# Mutating a nanobody against an Aha1-like domain

The target was a protein from Propionibacteriales containing an activator of Hsp90 ATPase homologue 1/2-like (Aha1-like) C-terminal domain. The site was mostly loops, bordered by helix and strand, and the binder was a nanobody of 115 residues.

Target sequence, possibly a single domain: MDTSPIVHELTLTCTPDHAFEVFTSRIGEWWDPQYSGNPETLTSVTIDPRMRGQITERHSDGSEHDWGEVIAWDPPAKVAFSFTLAQDRTVPSVVRATFVPSDEGTRMTFEHDGWNELNAEARGKFNEWPHLLERFVEATR

Starting nanobody: QLQLVESGGGLVQAGGSMRLSCAASRNIASYNVGWHRQAPGKQRELVAKIGPALIDYADSVKGRFTISRDNTKNTVYLQMNSLKVEDTAVYYCAAFRFRNNEDYWGQGTQVTVSS

Predicted structure:
Amino acid sequence: MDTSPIVHELTLTCTPDHAFEVFTSRIGEWWDPQYSGNPETLTSVTIDPRMRGQITERHSDGSEHDWGEVIAWDPPAKVAFSFTLAQDRTVPSVVRATFVPSDEGTRMTFEHDGWNELNAEARGKFNEWPHLLERFVEATR
Amino acid sequence: QLQLVESGGGLVQAGGSMRLSCAASRNIASYNVGWHRQAPGKQRELVAKIGPALIDYADSVKGRFTISRDNTKNTVYLQMNSLKVEDTAVYYCAAFRFRNNEDYWGQGTQVTVSS
Repeated sequence: MDTSPIVHELTLTCTPDHAFEVFTSRIGEWWDPQYSGNPETLTSVTIDPRMRGQITERHSDGSEHDWGEVIAWDPPAKVAFSFTLAQDRTVPSVVRATFVPSDEGTRMTFEHDGWNELNAEARGKFNEWPHLLERFVEATR
Repeated sequence: QLQLVESGGGLVQAGGSMRLSCAASRNIASYNVGWHRQAPGKQRELVAKIGPALIDYADSVKGRFTISRDNTKNTVYLQMNSLKVEDTAVYYCAAFRFRNNEDYWGQGTQVTVSS
């Protein structure tokens, strides 16, 4: 069983402030609806910008579904939140993003972690982060 | 409910090939479909997954196994080439969408690779 973090590193040509903003307050612009409770009805994904702020998907029928809560909030350098999409809600994983200034803009490290004996089988569901992160990169432009 | 039925398993010599099929009871174009395997005394592991956008393989099978789907037949295939004794396992088909956080599993098909 694999309990190691899923890790992706990106080089971005924007500032850490801009990258952080796009990743957090503009997450609904780049999130692909296929990774939601119902791709046909998804109207928003939001992150409340504070410790214990909820990450929530919203739908056209007024329904809402929380993915988790913010567990680290250090703009513009890092954000982390618990994550239960496609998982047992009682044993969440963790998504983390860090943004470090570089000569060309920003070096970003994305991690999907928090895997243990109770949730590791779900880890294999999350091989499509490169697709989502490409949409994120496009949104930074 | 979505039903999944695996077929195509059996006995094969090392170096040989085998194709597994996972037939679904309804359209699965929007599903992520994975092949998992469980060898005796081991934990179940994902071998290959085909989603709407991407395909992924375990390192142990890259270059040897190919996952594909035929949405007109509601079927996902696992082509297994250059088989090794360590590929011996029960192979399970599983499907999920992020909708409703539901997983569907087949009953499994035995693959035995003899030296």

Numbering ran sequentially along each chain, without an antibody scheme. All structures and binding outcomes were computed, and none was checked by experiment.

In the starting model, the nanobody's CDR2 met the target around Asn127, while its CDR3 reached target Tyr35, Ala86 and Lys125. Each mutant was made from the best nanobody so far, which we'll call the parent.

## 1. Gly51 to Leu

Let's begin in CDR2, where Gly51 only grazed target Glu128. With leucine there, predicted binding was weaker. No reliable pose emerged, so there were no contacts to tell us why.

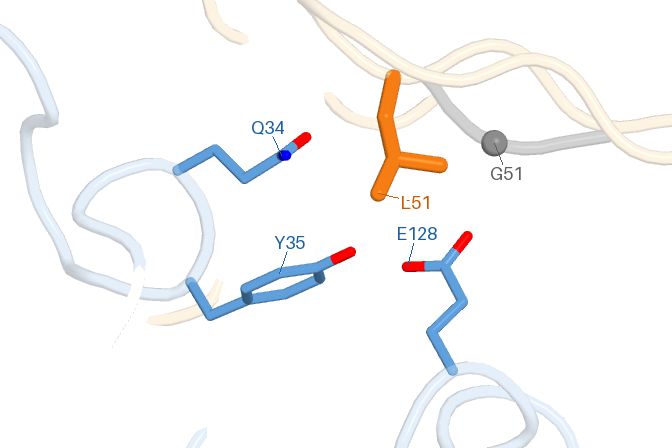
Gly51 to Leu near target Gln34, Tyr35 and Glu128, with the old side chain gray, the new one orange and target residues blue. In every panel, a dashed line is a polar contact in that particular model; the discussion ignores those that don't recur across predictions.

## 2. Lys49 to Ile and Phe98 to Leu

Lys49 in CDR2 hydrogen-bonded to target Asn127 and the backbone of Gly124 and Lys125. Phe98 in CDR3 rested against target Tyr35, Leu85, Ala86 and Phe126. The double mutant was predicted to bind far worse and could not be placed with confidence. Losing the amine, the aromatic ring or both could have been responsible.

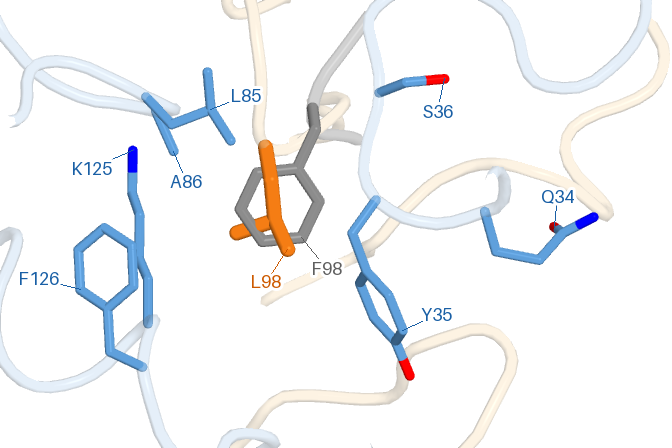
Phe98 to Leu among target Tyr35, Leu85, Ala86 and Phe126.

## 3. Gly51 to Arg

Here a long, positive side chain replaced the glycine at the fringe of target Glu128. The calculation strongly disfavored it and gave no trustworthy pose. A nearby opposite charge was apparently not enough to accommodate arginine.

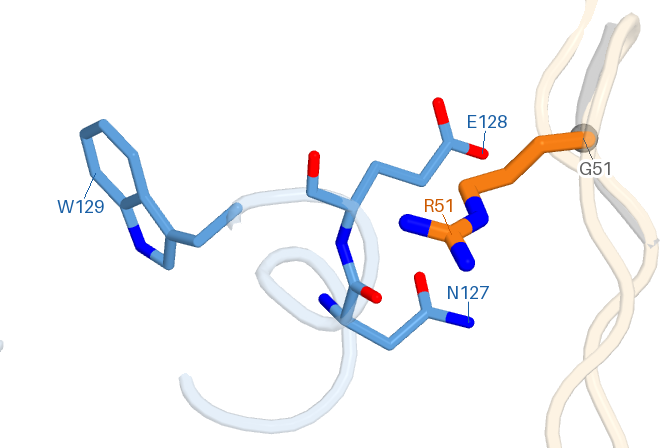
Gly51 to Arg, laid onto the parent's pose, near target Asn127, Glu128 and Trp129.

## 4. Leu54 to Gly

Leu54 in CDR2 leaned on target Glu128, and this mutation removed its side chain. The mutant was predicted to bind better and became the parent.

Gly54 held no steady contact, but in the nanobody's CDR3, Arg99 gained a salt bridge to target Glu40 and Asn100 a backbone hydrogen bond to target Gly37. Framework Trp105 met target Glu121, while packing against target Gln34 and Gln87 was lost. Removing a greasy group beside a carboxylate, or freeing the loop's backbone, may have let the nanobody settle differently.

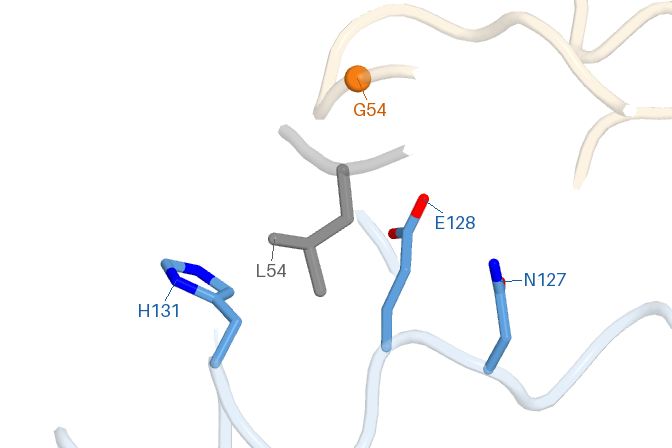
Leu54 to Gly beside target Asn127, Glu128 and His131.

## 5. Arg99 to Ser and Asp103 to Glu

In CDR3, Arg99 ran along target Ser36, Gly37 and Asn38 and paired with Glu40, while Asp103 formed a salt bridge with target Lys125. With both mutated, the modelled interaction got weaker. Glu103 kept its bridge, but Ser99 hardly reached the target. That pointed toward the missing arginine, although the longer acid could also have contributed.

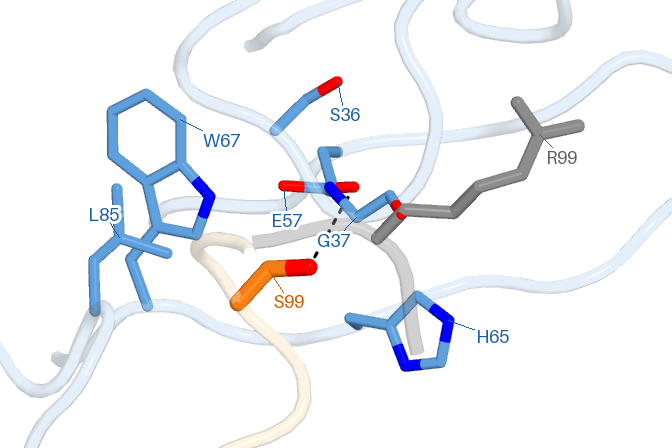
Arg99 to Ser near target Ser36, Gly37 and Glu57, with the parent laid onto the new pose.

## 6. Asp103 to Asn

This mutation kept the shape of Asp103, the partner of target Lys125, and removed its charge. Predicted binding was much weaker, with no dependable pose. So large a response to so small a change suggested that the salt bridge was an anchor.

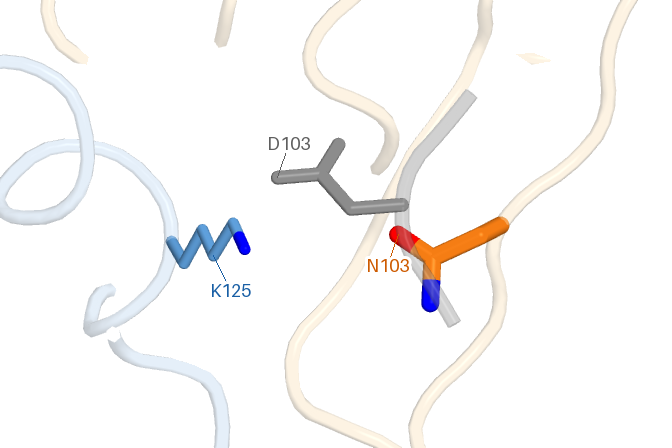
Asp103 to Asn beside target Lys125.

## 7. Asp56 to Asn and Phe96 to Asp

Asp56 in CDR2 hydrogen-bonded to target Asn127, and Phe96 in CDR3 lay against target Lys125. The pair of mutations was disfavored by the calculation. The nanobody took a different pose, with Asn56 at target Met1 and Asp2, though Asp96 still touched the lysine. Perhaps the ring had helped hold the orientation, but neither mutation was tested alone.

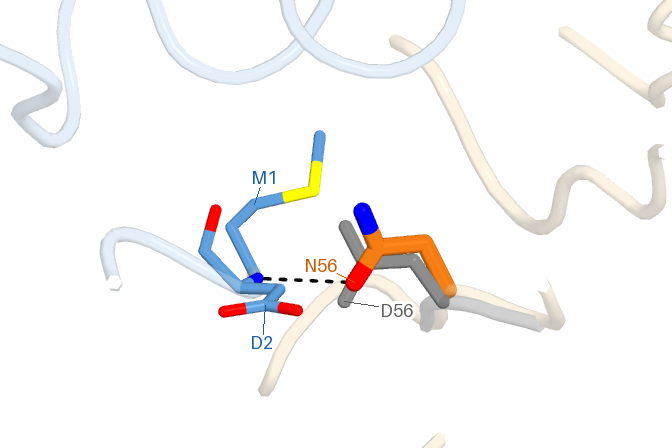
Asp56 to Asn near target Met1 and Asp2, with the parent laid onto the new pose.

## 8. Asn100 to Thr and Asp103 to Ser

Asn100 shared a backbone hydrogen bond with target Gly37, and Asp103 paired with target Lys125. With small hydroxyl side chains at both, the mutant was predicted to bind far more weakly, and its placement was uncertain. Losing the acid seemed a sufficient explanation, given Asp103 to Asn, but threonine's share remained unknown.

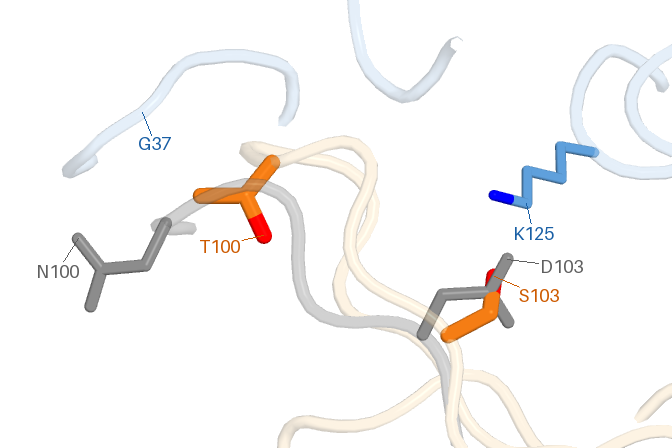
Asn100 to Thr and Asp103 to Ser, laid onto the parent's pose, with target Gly37 and Lys125.

## 9. Ala53 to Arg

Back in CDR2, Ala53 brushed target Gln34, Tyr35 and Glu128. Arginine was favored by the calculation and was carried forward. It lay along target Glu128 and His131 and hydrogen-bonded to the histidine, while the nanobody's His36 and Arg44 picked up contacts with target Glu121. The long side chain probably used surface that alanine could not reach.

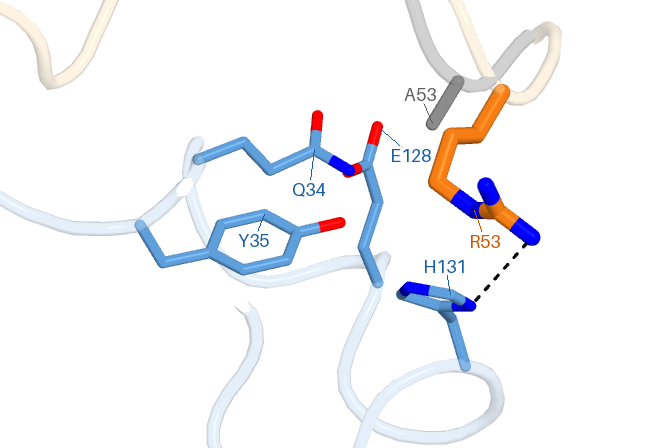
Ala53 to Arg with target Gln34, Tyr35, Glu128 and His131.

## 10. Phe98 to Tyr

What about adding one hydroxyl to Phe98, among target Tyr35, Leu85, Ala86 and Phe126? The mutant was predicted to bind worse. Tyr98 hydrogen-bonded to the backbone of target Lys125 but left Leu85, and the nanobody lost polar links to target Gly124, Asn127 and Glu40. Accommodating the hydroxyl in this largely nonpolar patch seemed to cost more than it returned.

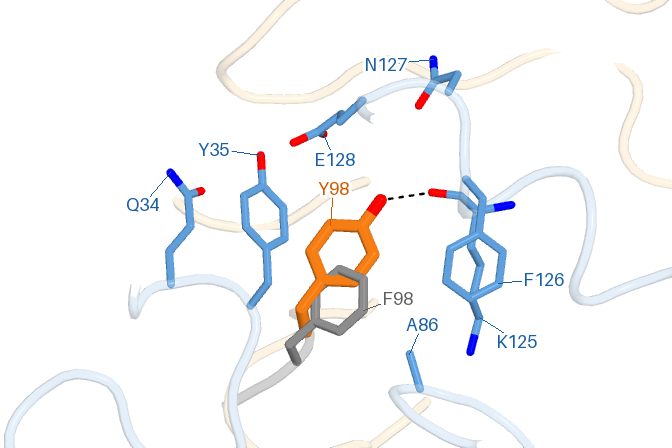
Phe98 to Tyr among target Tyr35, Ala86, Lys125 and Phe126.

## 11. Asp56 to Leu

Asp56 both touched and hydrogen-bonded to target Asn127. With leucine, predicted binding was essentially unchanged, and the parent stayed. Leu56 kept the packing without the hydrogen bond, which suggested that this bond was dispensable.

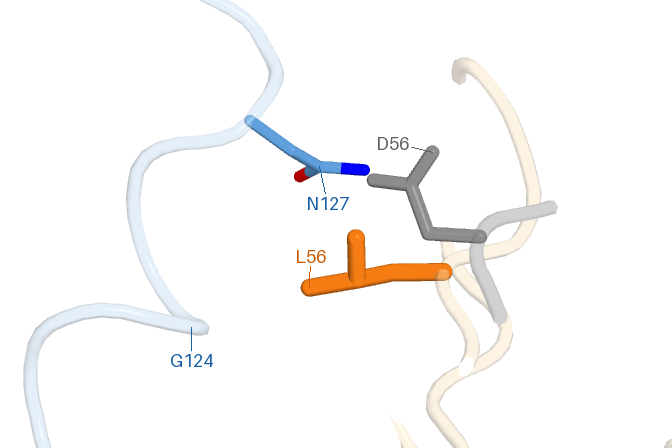
Asp56 to Leu near target Gly124 and Asn127.

## 12. Asn101 to Ile

Asn101 in CDR3 made only glancing contact with target Ala86. With isoleucine, the modelled interaction got much weaker. Ile101 found no lasting partner, and neighboring Asn100 lost its backbone bond to target Gly37. The direct contacts hardly explained such a drop; the branched side chain may have disturbed the loop's shape.

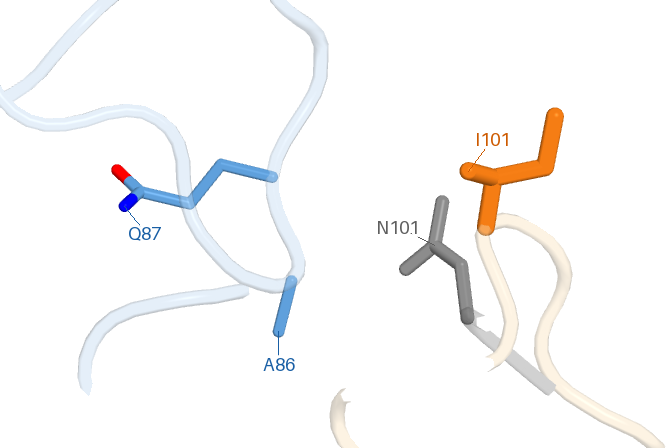
Asn101 to Ile near target Ala86 and Gln87.

## 13. Arg53 to Lys

Arg53 lay against target Glu128 and His131, and this mutation preserved its charge. The mutant was predicted to bind far worse. Lys53 formed a salt bridge with target Asp32 but no longer met His131, and CDR3 lost bonds to target Gly37 and Glu40. Arginine's flat, hydrogen-bonding head apparently mattered beyond its charge.

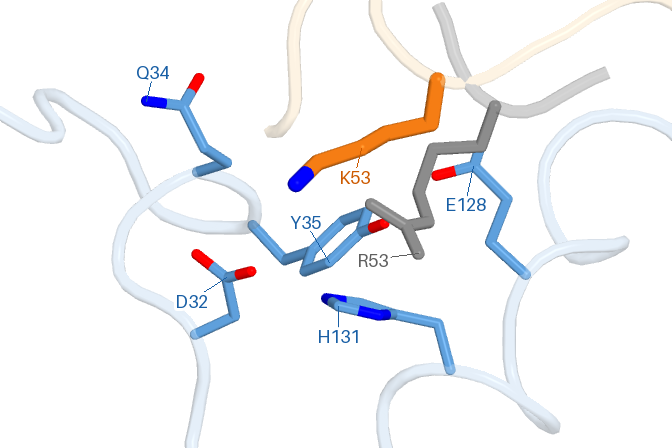
Arg53 to Lys with target Asp32, Glu128 and His131.

## 14. Gly51 to Leu and Asn100 to Gln

In this parent, Gly51 had no steady contact, and Asn100 bonded through its backbone to target Gly37. The double mutant was predicted to bind more tightly and became the parent.

The pose shifted. Leu51 rested on target Glu128, while Gln100 hydrogen-bonded to target Thr84 and the backbone of Asp66, and touched Arg89. The nanobody's Pro52 met target Gln34 and Tyr35, though some framework contacts with target Glu121 went.

Recall that Gly51 to Leu alone had been disfavored. Gly54 and Arg53 may since have made room for it, or glutamine's extra reach may have outweighed its cost.

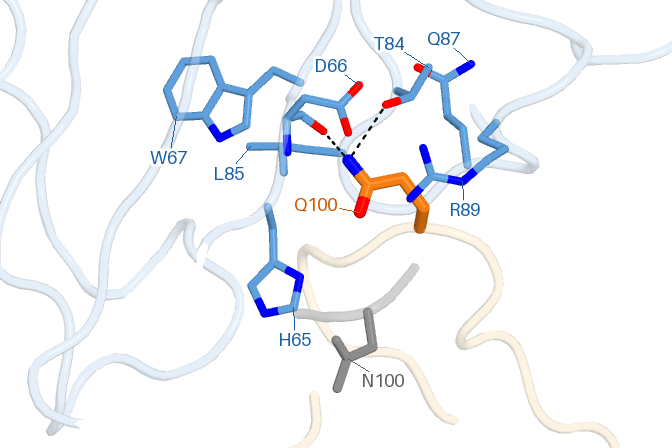
Asn100 to Gln near target Asp66, Thr84 and Arg89, with the previous parent laid onto the new pose.

## 15. Arg99 to Ser

Arg99 now lay against target Gly37 and shared a backbone hydrogen bond with Ala86. With serine as the only mutation, predicted binding was weaker. Ser99 hydrogen-bonded to target Glu57 and Gly37, but its neighbors Phe98 and Gln100 lost bonds to target Gly37 and Asp66, respectively. Arginine may have helped seat this whole stretch of CDR3.

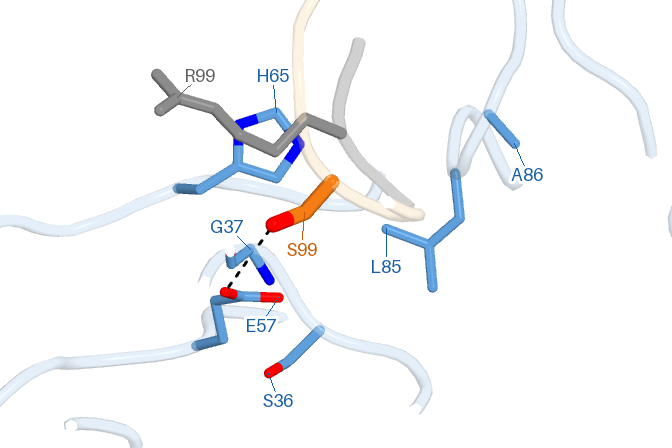
Arg99 to Ser near target Ser36, Gly37, Glu57 and Ala86.

## 16. Leu51 to Pro and Gly54 to Asp

Both old residues met target Glu128, Leu51 by packing and Gly54 through a backbone hydrogen bond. The calculation heavily disfavored this mutant. Pro51 only skimmed target Gln34, Asp54 made no stable contact, and the nanobody's Pro52 lost its packing. Proline may have distorted CDR2, or the new acid may have been repelled by the target's glutamate.

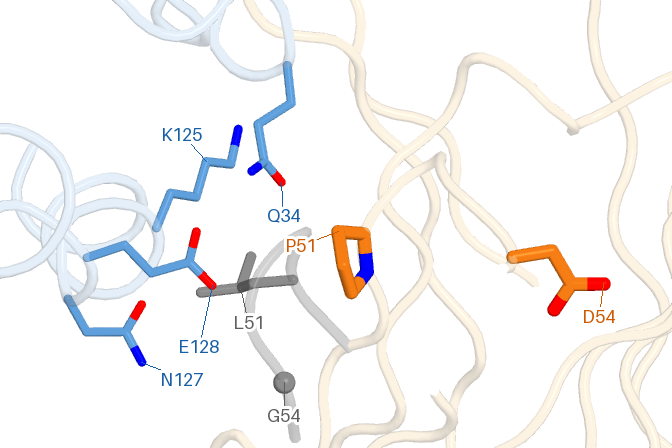
Leu51 to Pro and Gly54 to Asp near target Gln34, Asn127 and Glu128.

## 17. Lys49 to Glu

Lys49 hydrogen-bonded to target Asn127 and the backbone of Gly124. With its charge reversed, the modelled interaction became far weaker. The pose changed, and Glu49 scarcely reached target Gly124. A carboxylate cannot donate hydrogen bonds as lysine does, which likely contributed.

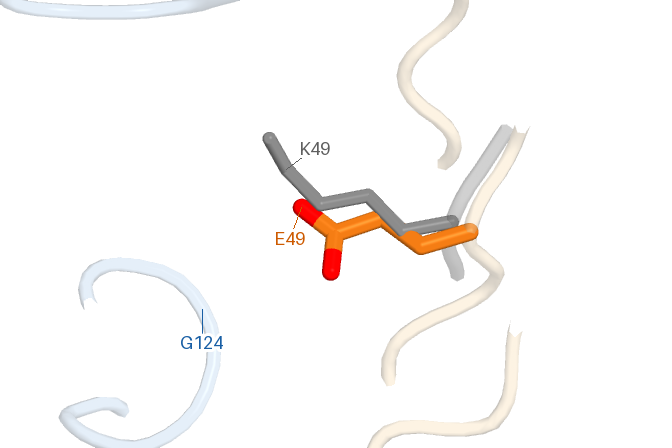
Lys49 to Glu near target Gly124, with the parent laid onto the new pose.

## What the predictions favored

The best design was mutant 14, carrying Gly51 to Leu, Ala53 to Arg, Leu54 to Gly and Asn100 to Gln. It was predicted to bind far better than the start, with a confidently modelled interface.

Final nanobody: QLQLVESGGGLVQAGGSMRLSCAASRNIASYNVGWHRQAPGKQRELVAKILPRGIDYADSVKGRFTISRDNTKNTVYLQMNSLKVEDTAVYYCAAFRFRQNEDYWGQGTQVTVSS

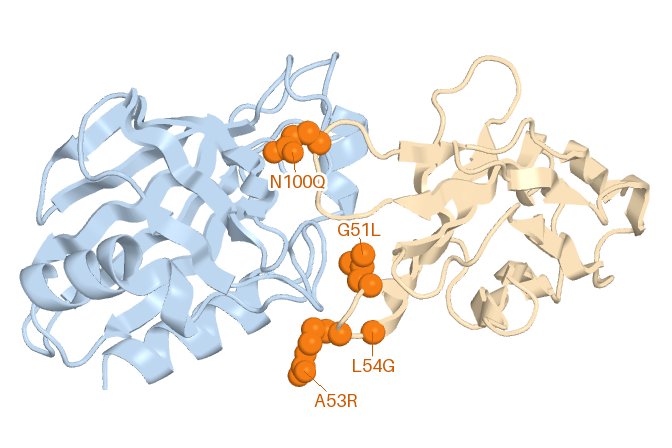
The final complex, with the target pale blue, the nanobody pale orange and side chains that differ from the start as orange spheres.

So what did this target want? In CDR2, the predictions favored lysine at 49, donating hydrogen bonds to target Gly124 and Asn127, arginine at 53 reaching target His131, and glycine at 54 beside target Glu128. Position 56 tolerated leucine, while leucine at 51 was favored only in company with other mutations.

In CDR3, they favored an acid at 103 for target Lys125 and phenylalanine at 98 against target Tyr35 and Phe126. Arg99 and Asn101 were worth keeping, and the best design also used Phe96 against target Lys125 and Gln100 against target Thr84, although neither was tested separately.

The changes to avoid, by these predictions, were neutralizing 103, reversing the charge at 49, adding a hydroxyl at 98, shortening 99 to serine, and placing arginine at 51, lysine at 53 or isoleucine at 101, as well as combining proline at 51 with aspartate at 54.